Substitutions in an antibody Fv directed at a bacterial Hint domain-containing protein

The Fv covered a surface of strands and adjoining loops on its target, a bacterial Hedgehog/Intein (Hint) domain-containing protein. The strands presented mostly hydrophobic side chains, and the loops mostly small or polar ones. All structures and changes in binding were computed, not measured.

Target sequence: MPDPITHYTPDSSSPAGDFFSVTPDDDTDLSIYCRALYIGTTGDLALISVGGTTVTFRNVAAGSILPVRASRVLDTGTTATDIVALW

Starting design: VH: EVQLVESGGGLVQPGGSLRLSCAASGYSITDGPLHWVRQAPGKGLEWVGMIIVAFDFTRFNPNFKDRFTISADTSKNTAYLQMNSLRAEDTAVYYCATGDEGYYGFAYWGQGTLVTVSS VL: DIQMTQSPSSLSASVGDRVTITCKSSQSLIYESSGINYLAWYQQKPGKAPKLLIYWASTLQSGVPSRFSGSGSGTDFTLTISSLQPEDFATYYCQQLFSNPFTFGQGTKVEIK

A model of the two together, with the target as the first chain:
């Protein structure tokens, strides 16, 4: 059964979550599940979803927030930089 | 119609602080990034920073070395630029700006508010 | 940071002239898989806020006259005004939106000859 999309959407009652910089790494999971990823430099973003699926988002524009729940940001396939996990 | 109106500019001494406001109408400031841009007299445009209001997430031009913060009050549909430890080189007209979804450039700008940092 | 260099810094022209302004970035503003160049052009008149003319290097913003056009890719970009009108005397800026900080060129002032 797929997760309802509302679990990954910020709502108006949520305080600002904590943020941490992501160094892409093929072998290391993020320390916490994020609810979004910020990209400061345009590029591709390769990640493993919390459901275990490997996905590459291509040409993610700088200043974008991707509303994705990821367990790992891969070094292989990631060319975007200034990546920040938002939780 | 989208409109942005800056306020709060004025004269301040070096080392002082000032808070600028950007009141938005015709759209919600939660709809996309809101940017601050400044222009020193007779000079070009300089990007100051941005806020993504839905996450209270900000990014800044590194030239400001944590002296500035950006915040928002969604109940007033207003963003703020808090400027601390002001220097003479911070004298500028300060604009807020936003664009259509997809970061196409800044299609909407306020009229600007002048900040003068002088003894 | 991506540096944006405009050329010339200023120019003088007559109504009806074809005007070209160049903008060069220190890094490519296109990611090869997309075809999108993250480059915008603005017009600014004294005492006024900038006005967006062109985004994605070549796409004309709504309401902007068709005499304005943008071209170029990668690191080299051009704004062209095909037949200069009296209301086009202004300062023009390019801006990259490829990477934070979103830097502007230093501007090109277009003056009446």
């Amino acid at each position: 059964m797929p997760d309802p999309i509302t679990h990954y959407t910020p709502d108006s009652s949520s305080p600002a979550g904590d943020f941490f910089s992501v160094t892409p790494d093929d072998d290391t999971d993020l320390s916490i599940y994020c609810r979004a990823l910020y990209i400061g430099t345009t590029g591709d973003l390769a990640l493993i979803s919390v459901g275990g699926t490997t996905v590459t988002f291509r040409n993610v524009a700088a200043g974008s927030i991707l509303p994705v729940r990821a367990s790992r940001v891969l070094d292989t396939g990631t060319t975007a930089t200034d990546i920040v996990a938002l939780w | 119609e989208v409109q942005l109106v800056e306020s709060g500019g004025g004269l301040v001494q070096p080392g002082g602080s000032l808070r600028l406001s950007c009141a938005a109408s015709g759209y919600s400031i939660t709809d996309g990034p809101l940017h601050w841009v400044r222009q020193a007299p007779g000079k070009g445009l300089e990007w100051v920073g941005m806020i993504i209001v839905a996450f209270d997430f900000t990014r800044f031009n590194p030239n400001f070395k944590d002296r500035f913060t950006i915040s928002a009050d969604t109940s007033k549909n207003t963003a703020y630029l808090q400027m601390n430890s002001l220097r003479a080189e911070d004298t500028a007209v300060y604009y807020c700006a936003t664009g259509d979804e997809g970061y196409y450039g800044f299609a909407y700008w306020g009229q600007g508010t002048l900040v003068t940092v002088s003894s | 940071d991506i540096q944006m260099t405009q050329s010339p810094s200023s120019l003088s022209a007559s109504v009806g002239d074809r005007v070209t302004i160049t903008c060069k970035s220190s890094q490519s503003l296109i990611y090869e898989s997309s075809g999108i160049n993250y480059l915008a052009w603005y017009q600014q008149k004294p005492g006024k806020a900038p006005k967006l003319l062109i985004y994605w290097a070549s796409t004309l913003q709504s309401g902007v006259p068709s005499r304005f056009s943008g071209s170029g890719s990668g690191t080299d970009f051009t704004l062209t005004i095909s037949s200069l009108q009296p209301e086009d005397f202004a300062t023009y800026y390019c801006q990259q939106l490829f990477s934070n900080p979103f830097t502007f060129g230093q501007g090109t002032k277009v003056e009446i000859k």

HC and LC denote the binder's heavy and light chains, each numbered sequentially. Initially, HC I52, F55 and F57 in CDR-H2 lay across the strands, around target Y38, I65 and L86, while CDR-H3 met target G63 and S64. CDR-L1 and CDR-L3 engaged the target loops at G40 to D44 and N59 to A62. Each mutant was made from and compared with the current lead, beginning with the starting design.

(1) With HC R59->E and HC Y103->S, the Fv was predicted to bind far worse. HC R59 had rested on target Y38 and formed a salt bridge with target D82, while HC Y103 had hydrogen-bonded to the backbone of target G63. Glutamate may have been repelled by that aspartate, but no reliable pose was obtained to check this.

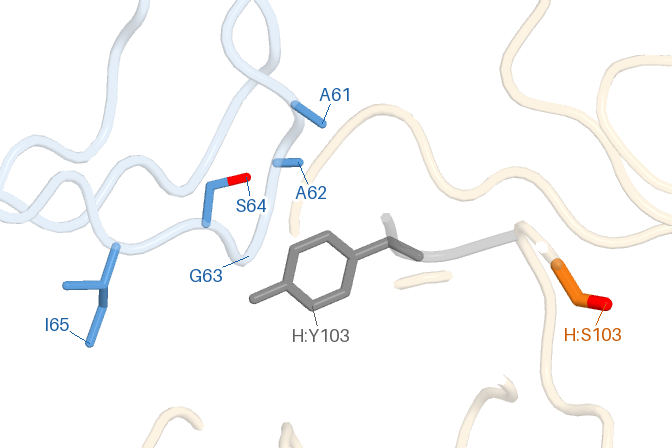
HC Y103->S near target G63 and S64, overlaid on the earlier pose, with the old side chain gray, the new one orange and target residues blue. The close-ups each come from a single predicted structure, whose polar contacts are dashed; some don't hold up in repeat predictions, and the text doesn't count them.

(2) HC F57->L, HC R59->L and LC Y31->L made binding much less likely, by the model. HC F57 had sat against target F19, Y38, V84 and L86, and LC Y31 had hydrogen-bonded to target D44. The leucines removed both rings and the charge facing target D82, but the complex was too uncertain to show which loss mattered.

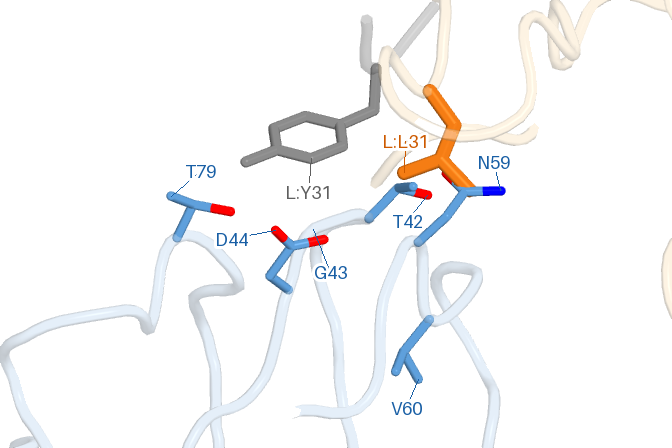
LC Y31->L near target G43, D44 and N59, overlaid on the earlier pose.

(3) The mutant carrying LC F98->S and LC F102->T was predicted to bind more weakly. LC F98 had covered target T41 and T42, and LC F102 had covered target A62. Small polar replacements probably buried less of these loops, although their positions could not be established.

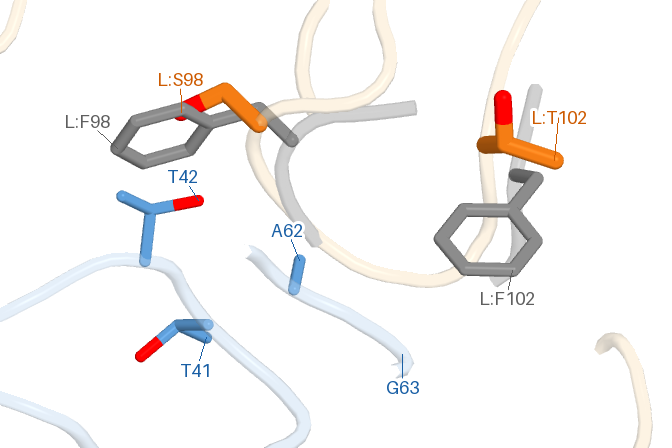
LC F98->S and LC F102->T beside target T41, T42 and A62.

(4) HC R59->V with HC Y103->G was predicted to bind better and became the current lead. Valine kept the contact with target Y38, now joined by HC M50, but gave up the salt bridge. Glycine lost the tyrosine's contacts and only grazed target A61, and LC S34 lost its hydrogen bond to target N59. Those interactions thus appeared dispensable, though the contacts did not readily explain the gain.

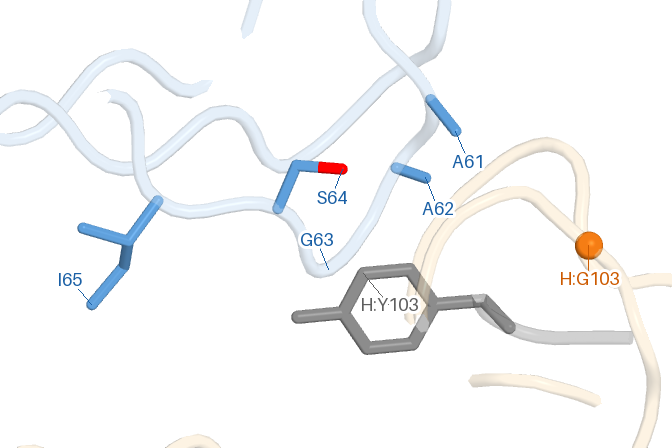
HC Y103->G beside target A61, G63 and S64.

(5) Introducing HC D31->Y and HC F57->V gave much weaker predicted binding. HC D31 had made no stable contact, whereas HC F57 had occupied the hydrophobic patch around target F19. Valine was plausibly too short to fill it, but the mutant could not be placed reliably, and the new tyrosine may also have interfered.

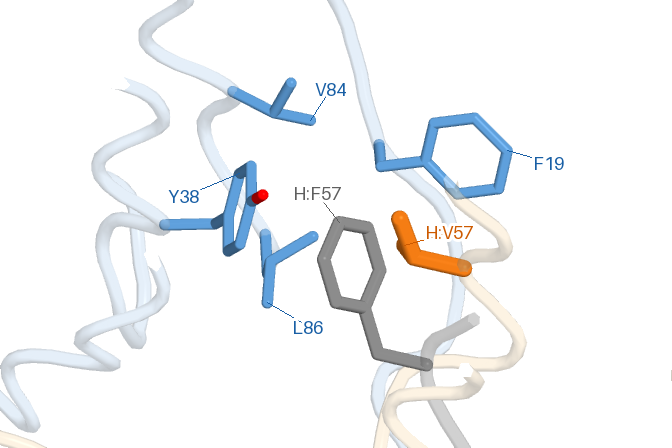
HC F57->V with target F19, Y38, V84 and L86.

(6) HC G32->A and HC G103->N left predicted binding about the same and were not retained. HC residue 32 made no lasting contact in either form. The asparagine added a hydrogen bond to the backbone of target A62, whose benefit may have been offset by the cost of removing water from polar groups.

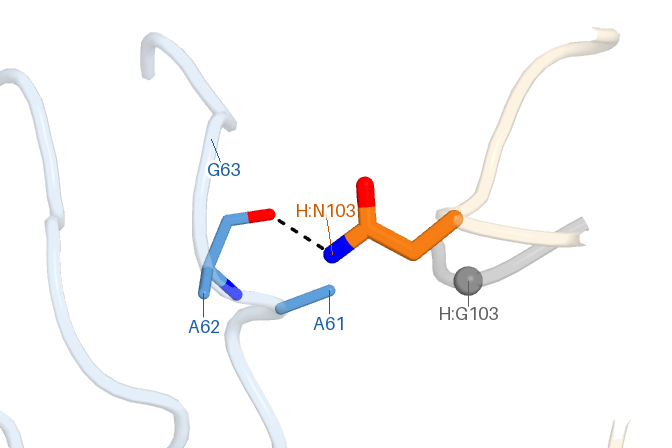
HC G103->N beside target A61, A62 and G63.

(7) The pairing of HC F57->L with HC V59->L was predicted to bind far worse. Both original residues had leaned on target Y38, and the mutant gave no dependable pose. Because both substitutions preserved hydrophobicity, shape probably mattered, as a branched leucine cannot reproduce the flat face of a ring.

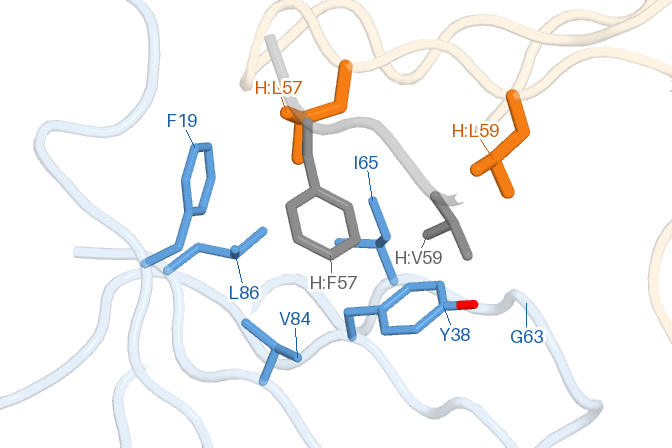
HC F57->L and HC V59->L near target F19, Y38, V84 and L86.

(8) With HC G102->P and LC Y31->L, the Fv was predicted to bind much more tightly and became the current lead. HC G102 had only brushed target A61, whereas proline lay against target G63 and S64 and may have stiffened CDR-H3. Leucine gave up the tyrosine's hydrogen bonds to target D44 and N59 and settled against target T42, G43 and N59. The pose shifted, and LC S33 and S34 supplied hydrogen bonds to target D44 and N59, respectively. Neither substitution could be credited alone.

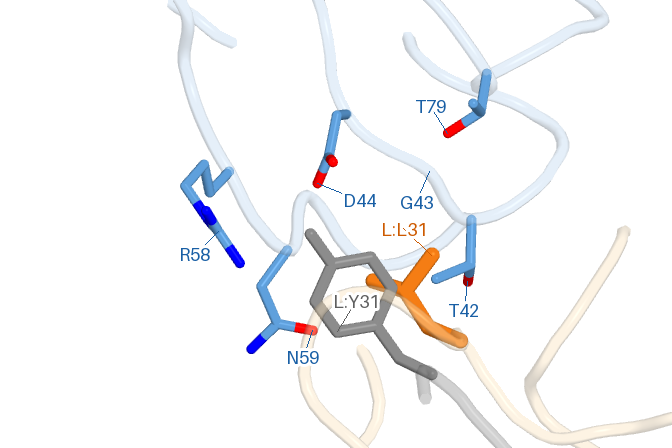
LC Y31->L with target T42, G43, D44 and N59.

(9) HC A54->L, LC Y38->N and LC F98->M made the Fv far less likely to bind, by the model. LC Y38 had covered target T42 and hydrogen-bonded to target N59, but asparagine scarcely reached the former. Methionine preserved the backbone hydrogen bonds to target T42 while losing target T41, and leucine lost the alanine's marginal contact with target R35. Thinner coverage of the threonine pair was a likely cause.

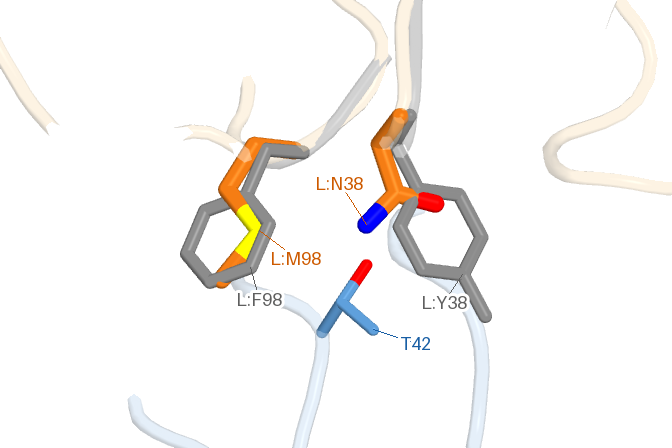
LC F98->M and LC Y38->N around target T42, with the earlier binder overlaid on the new pose.

(10) For LC Y38->Q, LC F98->W and LC N100->Y, predicted binding was far worse. The original aromatic residues had both contacted target T42, and LC N100 had hydrogen-bonded to target Y38 and G40. No trustworthy pose emerged, so crowding by the larger CDR-L3 residues and loss of the CDR-L1 ring both remained possible explanations.

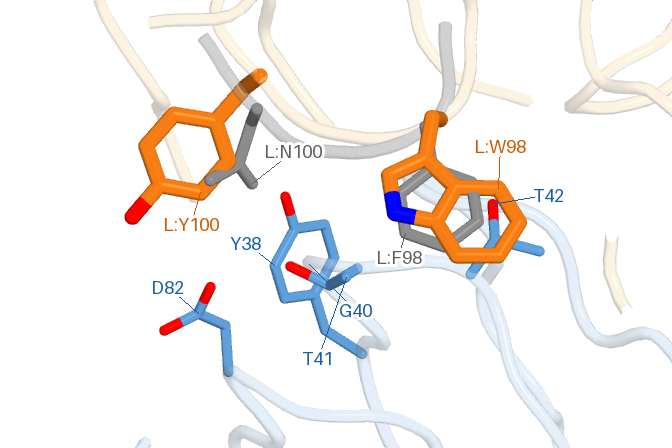
LC F98->W and LC N100->Y near target Y38, G40, T41 and T42.

(11) A mutant combining HC A54->R, HC F57->Y and LC N100->V was predicted to bind about equally well and was not kept. Tyrosine contacted the same hydrophobic patch as phenylalanine, consistent with a need for a ring. Valine lost the hydrogen bond to target Y38 but kept the backbone bond to target G40. Arginine merely exchanged a glancing contact with target R35 for others with target S12 and S13.

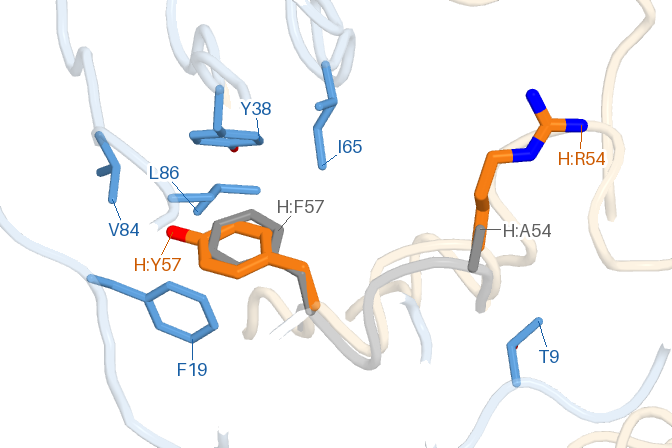
HC F57->Y and HC A54->R with target F19, Y38, V84 and L86, the earlier binder overlaid on the new pose.

(12) HC F55->W, HC V59->R and LC N100->V gave tighter predicted binding, and this mutant became the current lead. Tryptophan kept the phenylalanine's contacts with target R35, A36, I65 and L86 and extended to target A16. The restored arginine lay on target Y38 without its earlier salt bridge, and LC V100 kept the backbone bond to target G40. HC F57 gained target I65, while HC P102 lost target S64. Broader coverage by the indole may have helped, although it was not tested alone.

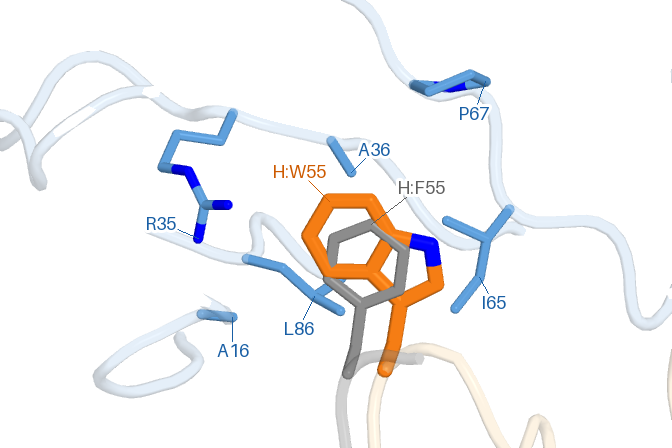
HC F55->W with target A16, R35, A36, I65 and L86.

(13) LC L31->G with LC F98->K was predicted to bind much more weakly. Glycine left only a faint contact with target N59, where leucine had also covered target T42 and G43. Lysine maintained the backbone bonds to target T42 but lost target T41. Packing of HC F57 against target I65 and LC V100 against target G40 also disappeared. Backbone bonding apparently could not compensate for lost side-chain coverage.

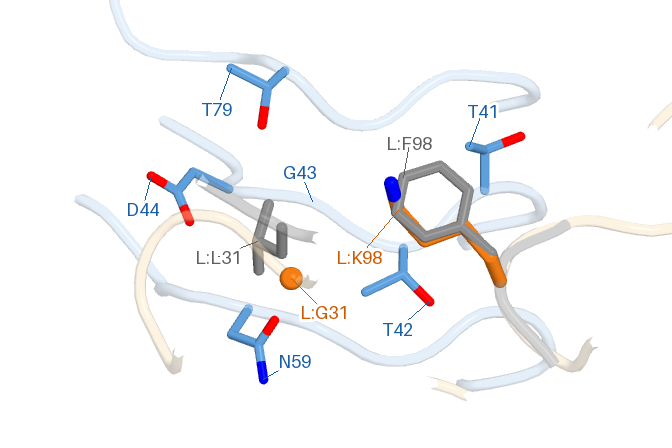
LC F98->K and LC L31->G near target T41, T42, G43 and N59.

(14) After HC R59->K, HC G103->R and LC S34->N, binding was far less likely, by the model. HC R59 had contacted target Y38, HC G103 had skimmed target A61, and LC S34 had hydrogen-bonded to target N59. A long, charged residue may have fitted poorly beside target A61, but the pose was too uncertain to assign a cause.

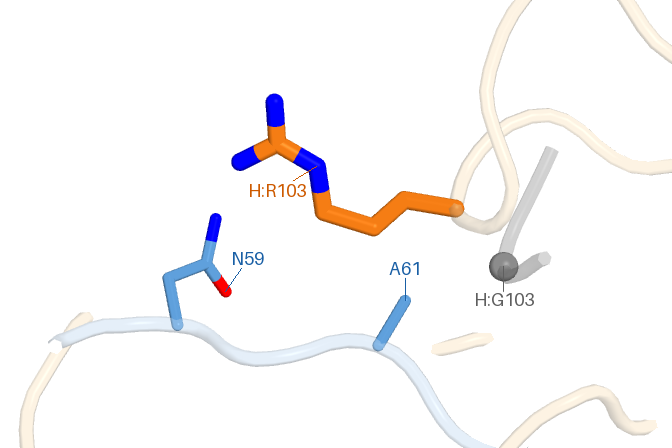
HC G103->R beside target N59 and A61.

(15) The combination of HC P102->T, HC G103->F and LC F98->V was predicted to bind far worse. It removed the proline from target G63 and the ring from target T41 and T42, while adding bulk near target A61. The mutant could not be positioned with confidence, and any of these changes might have contributed.

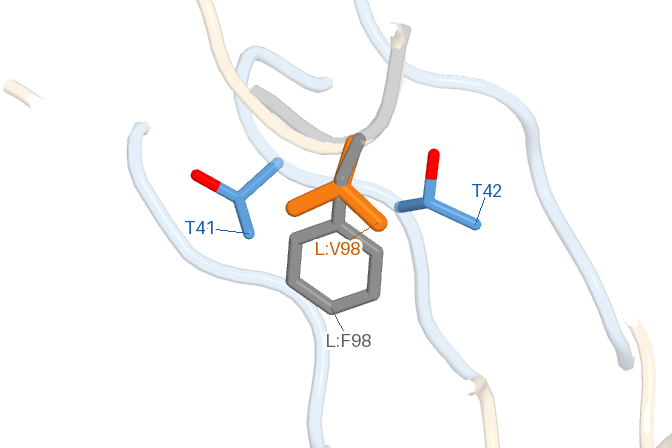
LC F98->V beside target T41 and T42.

The best design overall was mutant 12, which had a confidently modelled interface and was predicted to bind far better than the starting Fv. It carried HC F55->W, HC G102->P, HC Y103->G, LC Y31->L and LC N100->V, with HC residue 59 returned to arginine.

Final design: VH: EVQLVESGGGLVQPGGSLRLSCAASGYSITDGPLHWVRQAPGKGLEWVGMIIVAWDFTRFNPNFKDRFTISADTSKNTAYLQMNSLRAEDTAVYYCATGDEPGYGFAYWGQGTLVTVSS VL: DIQMTQSPSSLSASVGDRVTITCKSSQSLILESSGINYLAWYQQKPGKAPKLLIYWASTLQSGVPSRFSGSGSGTDFTLTISSLQPEDFATYYCQQLFSVPFTFGQGTKVEIK

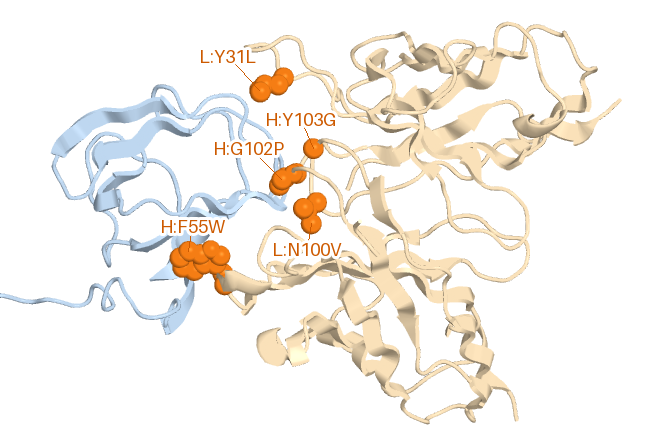
The final complex, with the target pale blue, the binder pale orange and side chains differing from the start as orange spheres.

On the target's hydrophobic strands, the predictions favored broad aromatic side chains: tryptophan at HC 55 and phenylalanine or tyrosine at HC 57, supported by HC M50 and I52. Valine or arginine at HC 59 could cover target Y38 without a salt bridge. In CDR-H3, they favored proline at HC 102 followed by glycine or asparagine.

On the target's loops, they favored LC L31, Y38 and F98 around target T42, serines at LC 33 and 34 bonding to target D44 and N59, and CDR-L3 backbone bonds to target G40 and T42. Asparagine or valine served at LC 100. They disfavored aliphatic residues at HC 57, glycine at LC 31, and every tested replacement of LC Y38 or F98, although each was examined only alongside other substitutions.